How can a binder grip a surface where arginines and glutamates, which are costly to pull out of water, lie among hydrophobic side chains and exposed backbone? That is the problem posed by this site on PilH, a bacterial response regulator involved in twitching motility. The binder is a nanobody. Every structure here is predicted, and every binding outcome is inferred from those models rather than measured.

Target sequence: MAKVLVVDDSPTELHVLTQYLHSAGHQTLTASDGQEGLETAKSEKPDLILMDVVMPGLNGFQATRKISRDPETRHIPVVMITTKDQETDREWGLRQGARAYLVKPVTEDQLLGVVAEVLG

Starting nanobody: QVQLVESGGGLVQPGGSLRLSCAASGFTFSKYAMNWVRQPPGKGLEWVSAISSDGSSAYYADSVEGRFTIIRDNDKKMVYLQMTSLKTEDTAVYYCARVWVSGQVHLFYPETPEGQGTQVTVSS

Predicted structure:
Amino acid sequence: MAKVLVVDDSPTELHVLTQYLHSAGHQTLTASDGQEGLETAKSEKPDLILMDVVMPGLNGFQATRKISRDPETRHIPVVMITTKDQETDREWGLRQGARAYLVKPVTEDQLLGVVAEVLG
Amino acid sequence: QVQLVESGGGLVQPGGSLRLSCAASGFTFSKYAMNWVRQPPGKGLEWVSAISSDGSSAYYADSVEGRFTIIRDNDKKMVYLQMTSLKTEDTAVYYCARVWVSGQVHLFYPETPEGQGTQVTVSS
């Protein structure tokens, strides 16, 4: 059981991802944009962050970079989940500090499997 | 079954060079992109470098770009990390790791390395 922060500007996606995580016994926190995600990561100290990439303002690549460079949050693994599926997008995610990259649509089993692998 | 055996670490002065090796067995090596990750004393894993399955593309963390070179040999099932201009902050246990791809999922490296790692110590 872990505390997972889900960052996505889509209420539908937040609901779906949260339900998947709850089915595995995880607690969830949500944020609706990248800046809120950064603030929540610092204050609530989740065990893992699911980060959507395409968001207005601070996007998921930028948010991941800020998390990975901040001493207070850089220990928290970031899993990106996005519609962007080019190799260059995945490489960019890795370079920003992501531990994994999931291309939508993602099944419940795929999400829970990655979360388990990243949490160790 | 699956084994990744890292070697080539040691004690070196700042500015020095080392070449790390990773011998792979128990899987179809040429099908996987490979990483080097490192664990500095008292810290978690830190990504260092990656190389595509055919060796055509190589990527580096900002902290090592221009100093480290990743190379693979698919015939010998080996990955190498050529390190130059070493700094004290490069001190760590270094591991090689596979990139896992399953459909829509790309796991860049696992939380628990598969091998024992090789110690690099850069001492001023």

Residues are numbered sequentially along each chain, not by an antibody scheme. All substitutions are in the nanobody, and each mutant is made from and compared with the best design so far, initially the starting one.

Leu107 rests against the target's Glu117. What happens on changing Leu107 to Tyr?

Prediction: The mutant is expected to be a much weaker binder, and it cannot be placed reliably on the target. The larger, stiffer ring may not fit where leucine does.

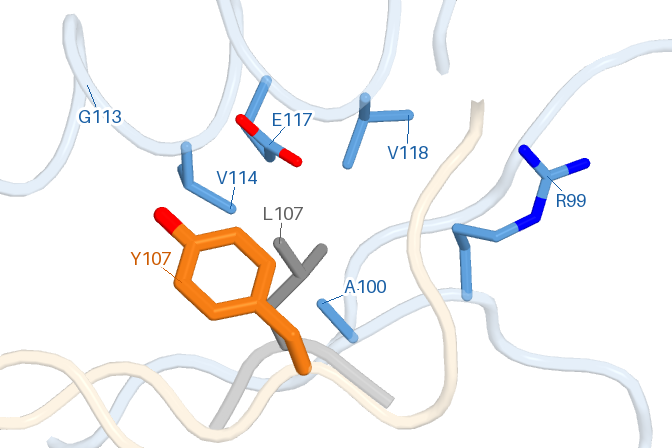
Leu107 to Tyr, with the old side chain gray, the new one orange, and target residues including Val114, Glu117 and Val118 blue. Each close-up shows one of several predicted models, with close polar atoms joined by dashes; the text goes by what most predictions agree on, which may be fewer bonds.

Gln104 touches the target's Val103, and their backbones share a hydrogen bond. How does Gln104 to Leu fare?

Prediction: Predicted affinity falls, and the binding geometry becomes uncertain. Leucine has the same backbone groups, so the polar side chain may matter here.

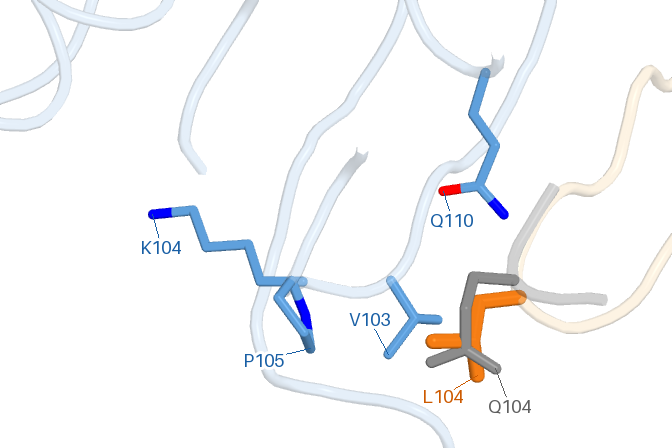
Gln104 to Leu, beside target Val103, Lys104, Pro105 and Gln110.

Tyr59 hydrogen-bonds to the target's Glu87 and touches its Glu91, while Tyr109 lies against target Arg99. What follows from changing Tyr59 to His and Tyr109 to Gln?

Prediction: The pair is predicted to diminish binding greatly, leaving no dependable model of the complex. Shorter side chains may miss their partners, though neither substitution can be blamed alone.

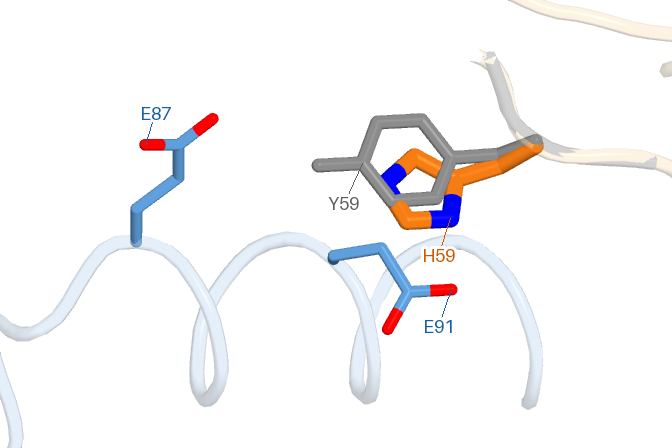
Tyr59 to His, overlaid on the earlier design's pose, with target Glu87 and Glu91.

Phe108 nestles among the target's Arg90, Leu94, Ala98, Arg99, Ala100 and Tyr101, pairing backbones with that Arg99. What does Phe108 to Leu do?

Prediction: Predicted affinity falls steeply, and no clear binding arrangement emerges. Hydrophobicity alone seems insufficient, as the pocket probably needs the broad, flat ring.

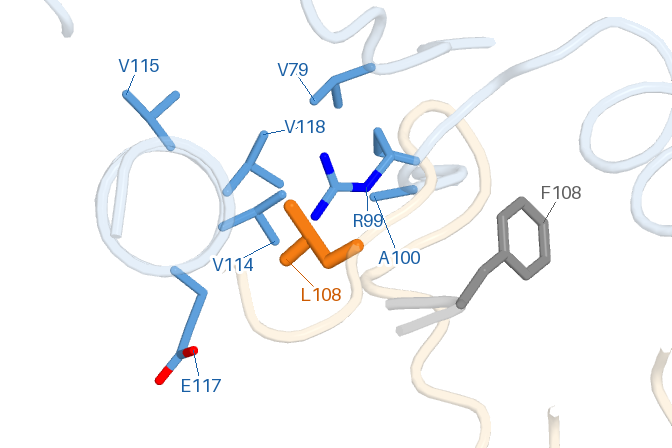
Phe108 to Leu, overlaid on the earlier design's pose, with target residues including Arg99, Ala100 and Val114.

His106 touches and hydrogen-bonds to target Arg90 and pairs backbones with target Tyr101, both also neighbors of Phe108. What if His106 to Met accompanies Phe108 to Ser?

Prediction: A far weaker binder is expected, with an unresolved position on the target. Losing the ring could be enough to explain this, so methionine's share is unknown.

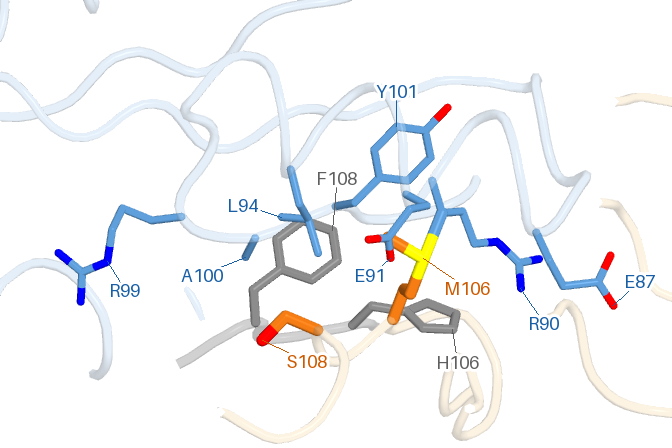
His106 to Met and Phe108 to Ser, near target Arg90, Leu94, Arg99 and Tyr101.

Glu111 forms a salt bridge with target Arg99 and touches target Gly120, while His106 still bonds to target Arg90. How do His106 to Thr and Glu111 to Lys fare together?

Prediction: They are predicted to boost binding, making this the best design so far. Thr106 keeps the hydrogen bonds to target Arg90 and Tyr101. Lys111 trades the salt bridge for a hydrogen bond to the backbone of target Leu119, and Gln104 gains one to the backbone of target Pro105. These new bonds may help, but the substitutions' contributions cannot be separated.

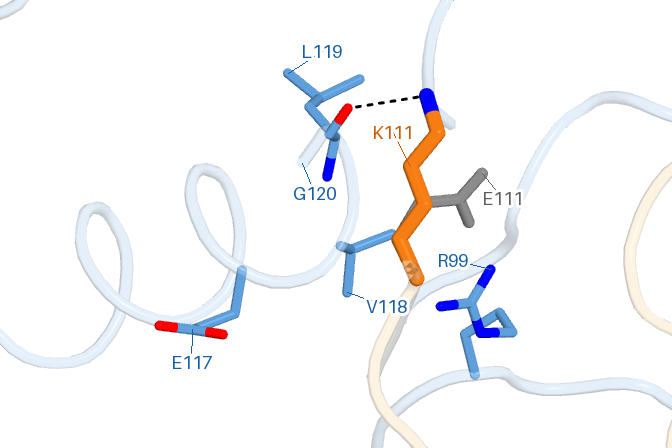
Glu111 to Lys, with target Arg99 and Glu117 through Gly120.

Lys111 now bonds to the target's Leu119 backbone and touches its Gly120. What is the effect of Lys111 to Ile?

Prediction: Predicted affinity falls sharply. Ile111 touches both residues but makes no hydrogen bond, and the nanobody's Val105 loses contact with target Leu102. Nonpolar contact apparently cannot replace lysine's amino group.

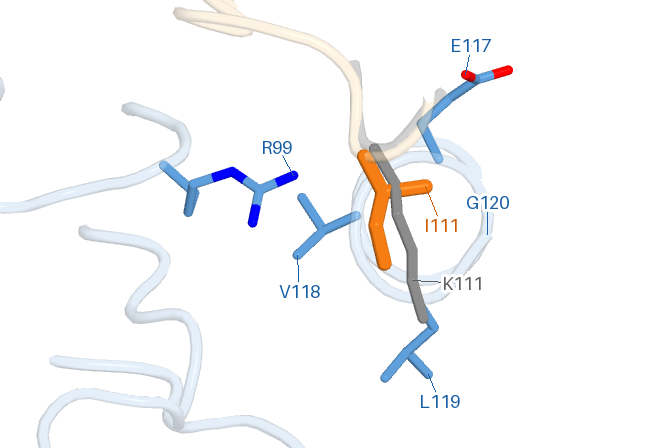
Lys111 to Ile, with target Arg99 and Glu117 through Gly120.

Thr106 hydrogen-bonds to target Arg90 and pairs backbones with target Tyr101. What comes of Thr106 to Val?

Prediction: This substitution is predicted to diminish binding greatly. Val106 keeps the backbone pairing but only touches the arginine. Since valine and threonine are nearly the same shape, the missing hydroxyl is the likely cause.

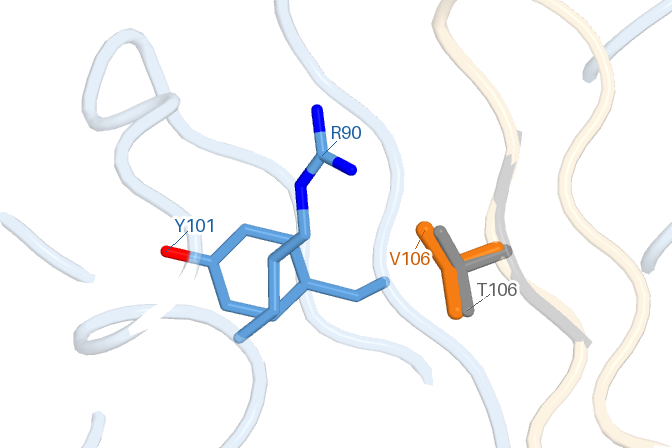
Thr106 to Val, beside target Arg90 and Tyr101.

Val105 contacts the target's Leu102, Gln110 and Val114, and Phe108 fills the pocket beside target Leu94. How does Val105 to Tyr combine with Phe108 to Asp?

Prediction: The mutant is expected to be a much weaker binder, and its modelled placement is unreliable. Burying a charge in place of the ring is probably costly, while tyrosine's own effect is not isolated.

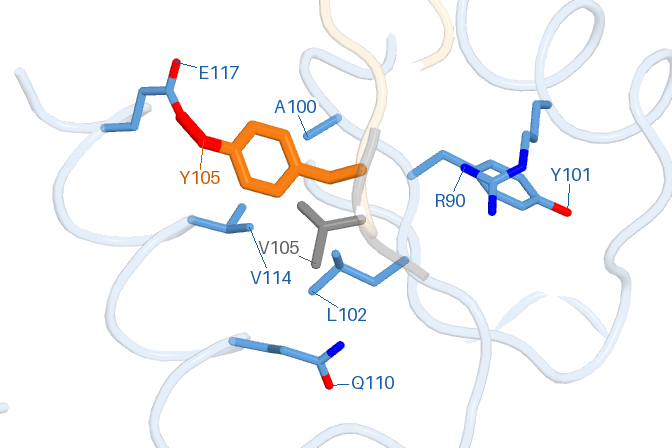
Val105 to Tyr, among target residues including Leu102, Gln110 and Val114.

The ring of Phe108 touches two target arginines, Arg90 and Arg99. What happens with Phe108 to Glu?

Prediction: Predicted affinity falls a long way, with no trustworthy complex to inspect. Nearby positive charges apparently do not compensate for lost ring packing and the cost of stripping water from a carboxylate.

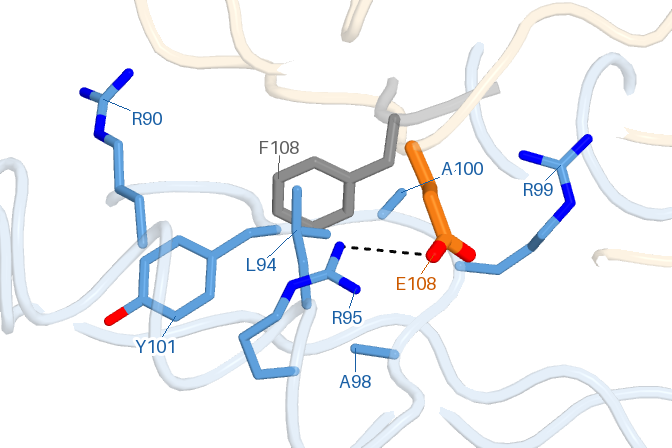
Phe108 to Glu, among target residues including Arg90, Leu94 and Arg99.

With Thr106 still bonded to target Arg90 and Tyr101, how does Thr106 to Ile compare?

Prediction: A weaker binder is expected. Ile106 keeps the backbone pairing and lies against both residues, but loses the hydrogen bond to the arginine. Its added contact with the tyrosine may explain why it costs less than valine.

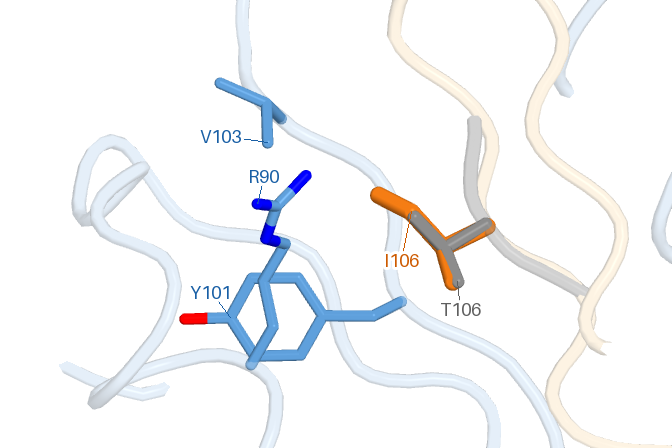
Thr106 to Ile, with target Arg90, Tyr101 and Val103.

Ala50 only grazes the target's Leu94. What does Ala50 to Trp do?

Prediction: Predicted affinity rises, and this becomes the best design so far. Trp50 presses against target Glu91 and Leu94. The nanobody's Tyr59 gains contact with target Arg95, while its Asp62 and Glu65 lose their salt bridges to that arginine. Filling spare room with a large ring plausibly outweighs those losses.

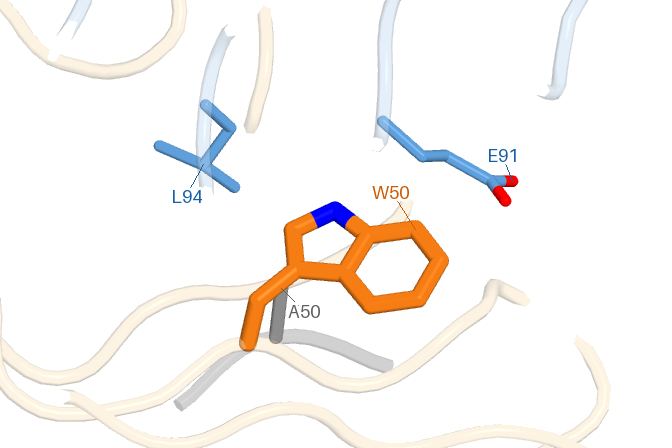
Ala50 to Trp, beside target Glu91 and Leu94.

In this design Lys111 touches target Leu119 and Gly120 and still bonds to the former's backbone. What follows from Lys111 to Leu?

Prediction: It is predicted to diminish binding severely. Leu111 retains only the glycine contact. As with isoleucine, losing the charged hydrogen-bond donor is the likely reason.

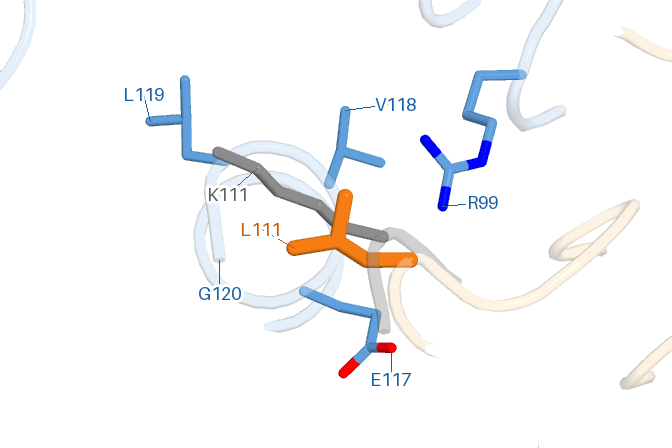
Lys111 to Leu, with target Arg99 and Glu117 through Gly120.

Tyr109 lies against target Arg99 and hydrogen-bonds to it through its own backbone. How does Tyr109 to Val fare?

Prediction: The mutant is expected to be a far weaker binder. Val109 still touches the arginine, but that hydrogen bond disappears, as does the one from Lys111 to target Leu119. The tyrosine may help hold this stretch of loop in position.

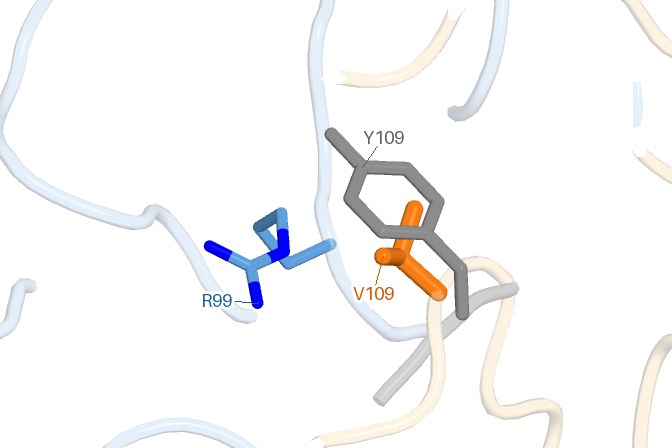
Tyr109 to Val, beside target Arg99.

Phe108 still contacts the target's Arg90, Leu94 and Ala98 through Tyr101. What is the effect of Phe108 to Val?

Prediction: Predicted affinity falls steeply. Val108 keeps the backbone pairing but reaches only target Leu94 and Arg99. Although Lys111 gains contact with target Glu117, the nanobody's Trp47 parts from target Leu94 and its Tyr59 from target Glu91. An underfilled pocket seems to loosen the neighboring interface too.

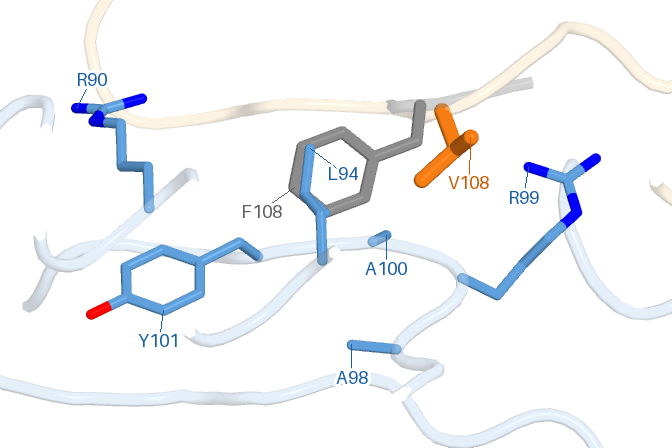
Phe108 to Val, with target Arg90, Leu94 and Ala98 through Tyr101.

The nanobody's Val101 makes no consistent contact with the target. What comes of Val101 to Arg?

Prediction: The mutant is expected to be a stronger binder and becomes the best design so far. Arg101 forms a salt bridge with target Glu87 and lies against target Arg90. These gains presumably outweigh repulsion between the two arginines.

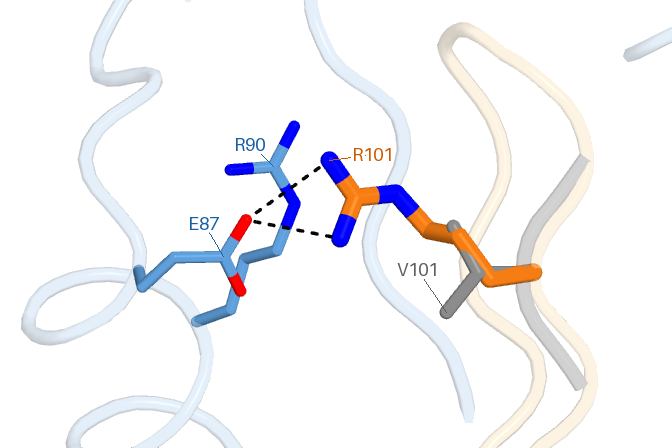
Val101 to Arg, beside target Glu87 and Arg90.

Arg101 engages target Glu87 and Arg90, and the backbone of Pro110 hydrogen-bonds to target Arg99. What if Arg101 to Gly accompanies Pro110 to Asp?

Prediction: Together they are predicted to diminish binding greatly, and no well-defined complex results. Glycine cannot make the salt bridge, and both substitutions could make the loop more flexible, but their separate effects are unknown.

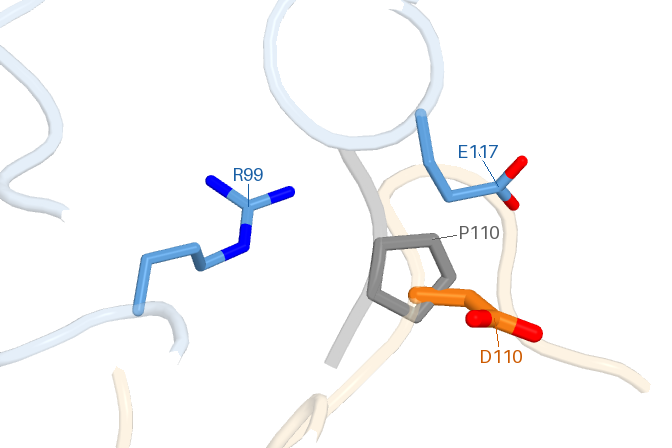
Pro110 to Asp, with target Arg99 and Glu117.

The best design overall carries Ala50 to Trp, Val101 to Arg, His106 to Thr and Glu111 to Lys. It is expected to be a much stronger binder than the starting nanobody, and its interface is modelled with confidence.

Final nanobody: QVQLVESGGGLVQPGGSLRLSCAASGFTFSKYAMNWVRQPPGKGLEWVSWISSDGSSAYYADSVEGRFTIIRDNDKKMVYLQMTSLKTEDTAVYYCARVWRSGQVTLFYPKTPEGQGTQVTVSS

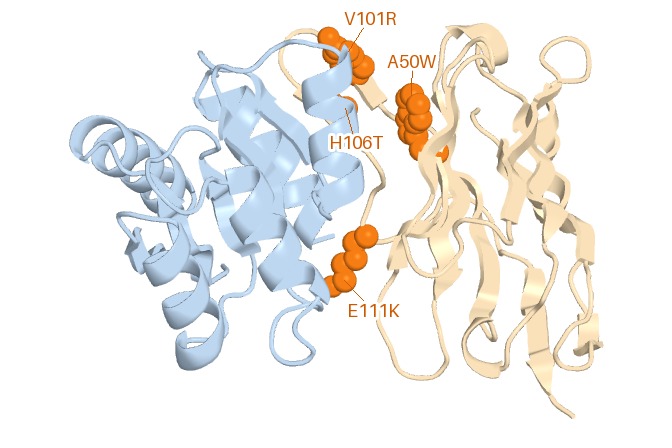
The whole final complex, with the target pale blue, the nanobody pale orange and side chains that differ from the start as orange spheres.

The predictions favor a binder whose loop pairs backbones with target Val103, Tyr101 and Arg99 through positions 104, 106 and 108. Along that loop they favor phenylalanine filling the pocket at 108, a hydrogen-bonding side chain such as threonine at 106, tyrosine at 109, and lysine at 111 to reach the backbone near the target's C terminus. Glutamine at 104 and leucine at 107 are each preferred to the one alternative tried. Against the target's helix, the models favor a large aromatic ring at 50 and arginine at 101, alongside the contacts of the nanobody's Trp47, Tyr59 and Asp62.

They disfavor smaller or acidic side chains at 108, nonpolar replacements at 104, 106 and 111, tyrosine at 107 and valine at 109. On this highly charged surface, predicted binding appears to depend as much on close-fitting rings and well-placed hydrogen bonds as on pairing opposite charges.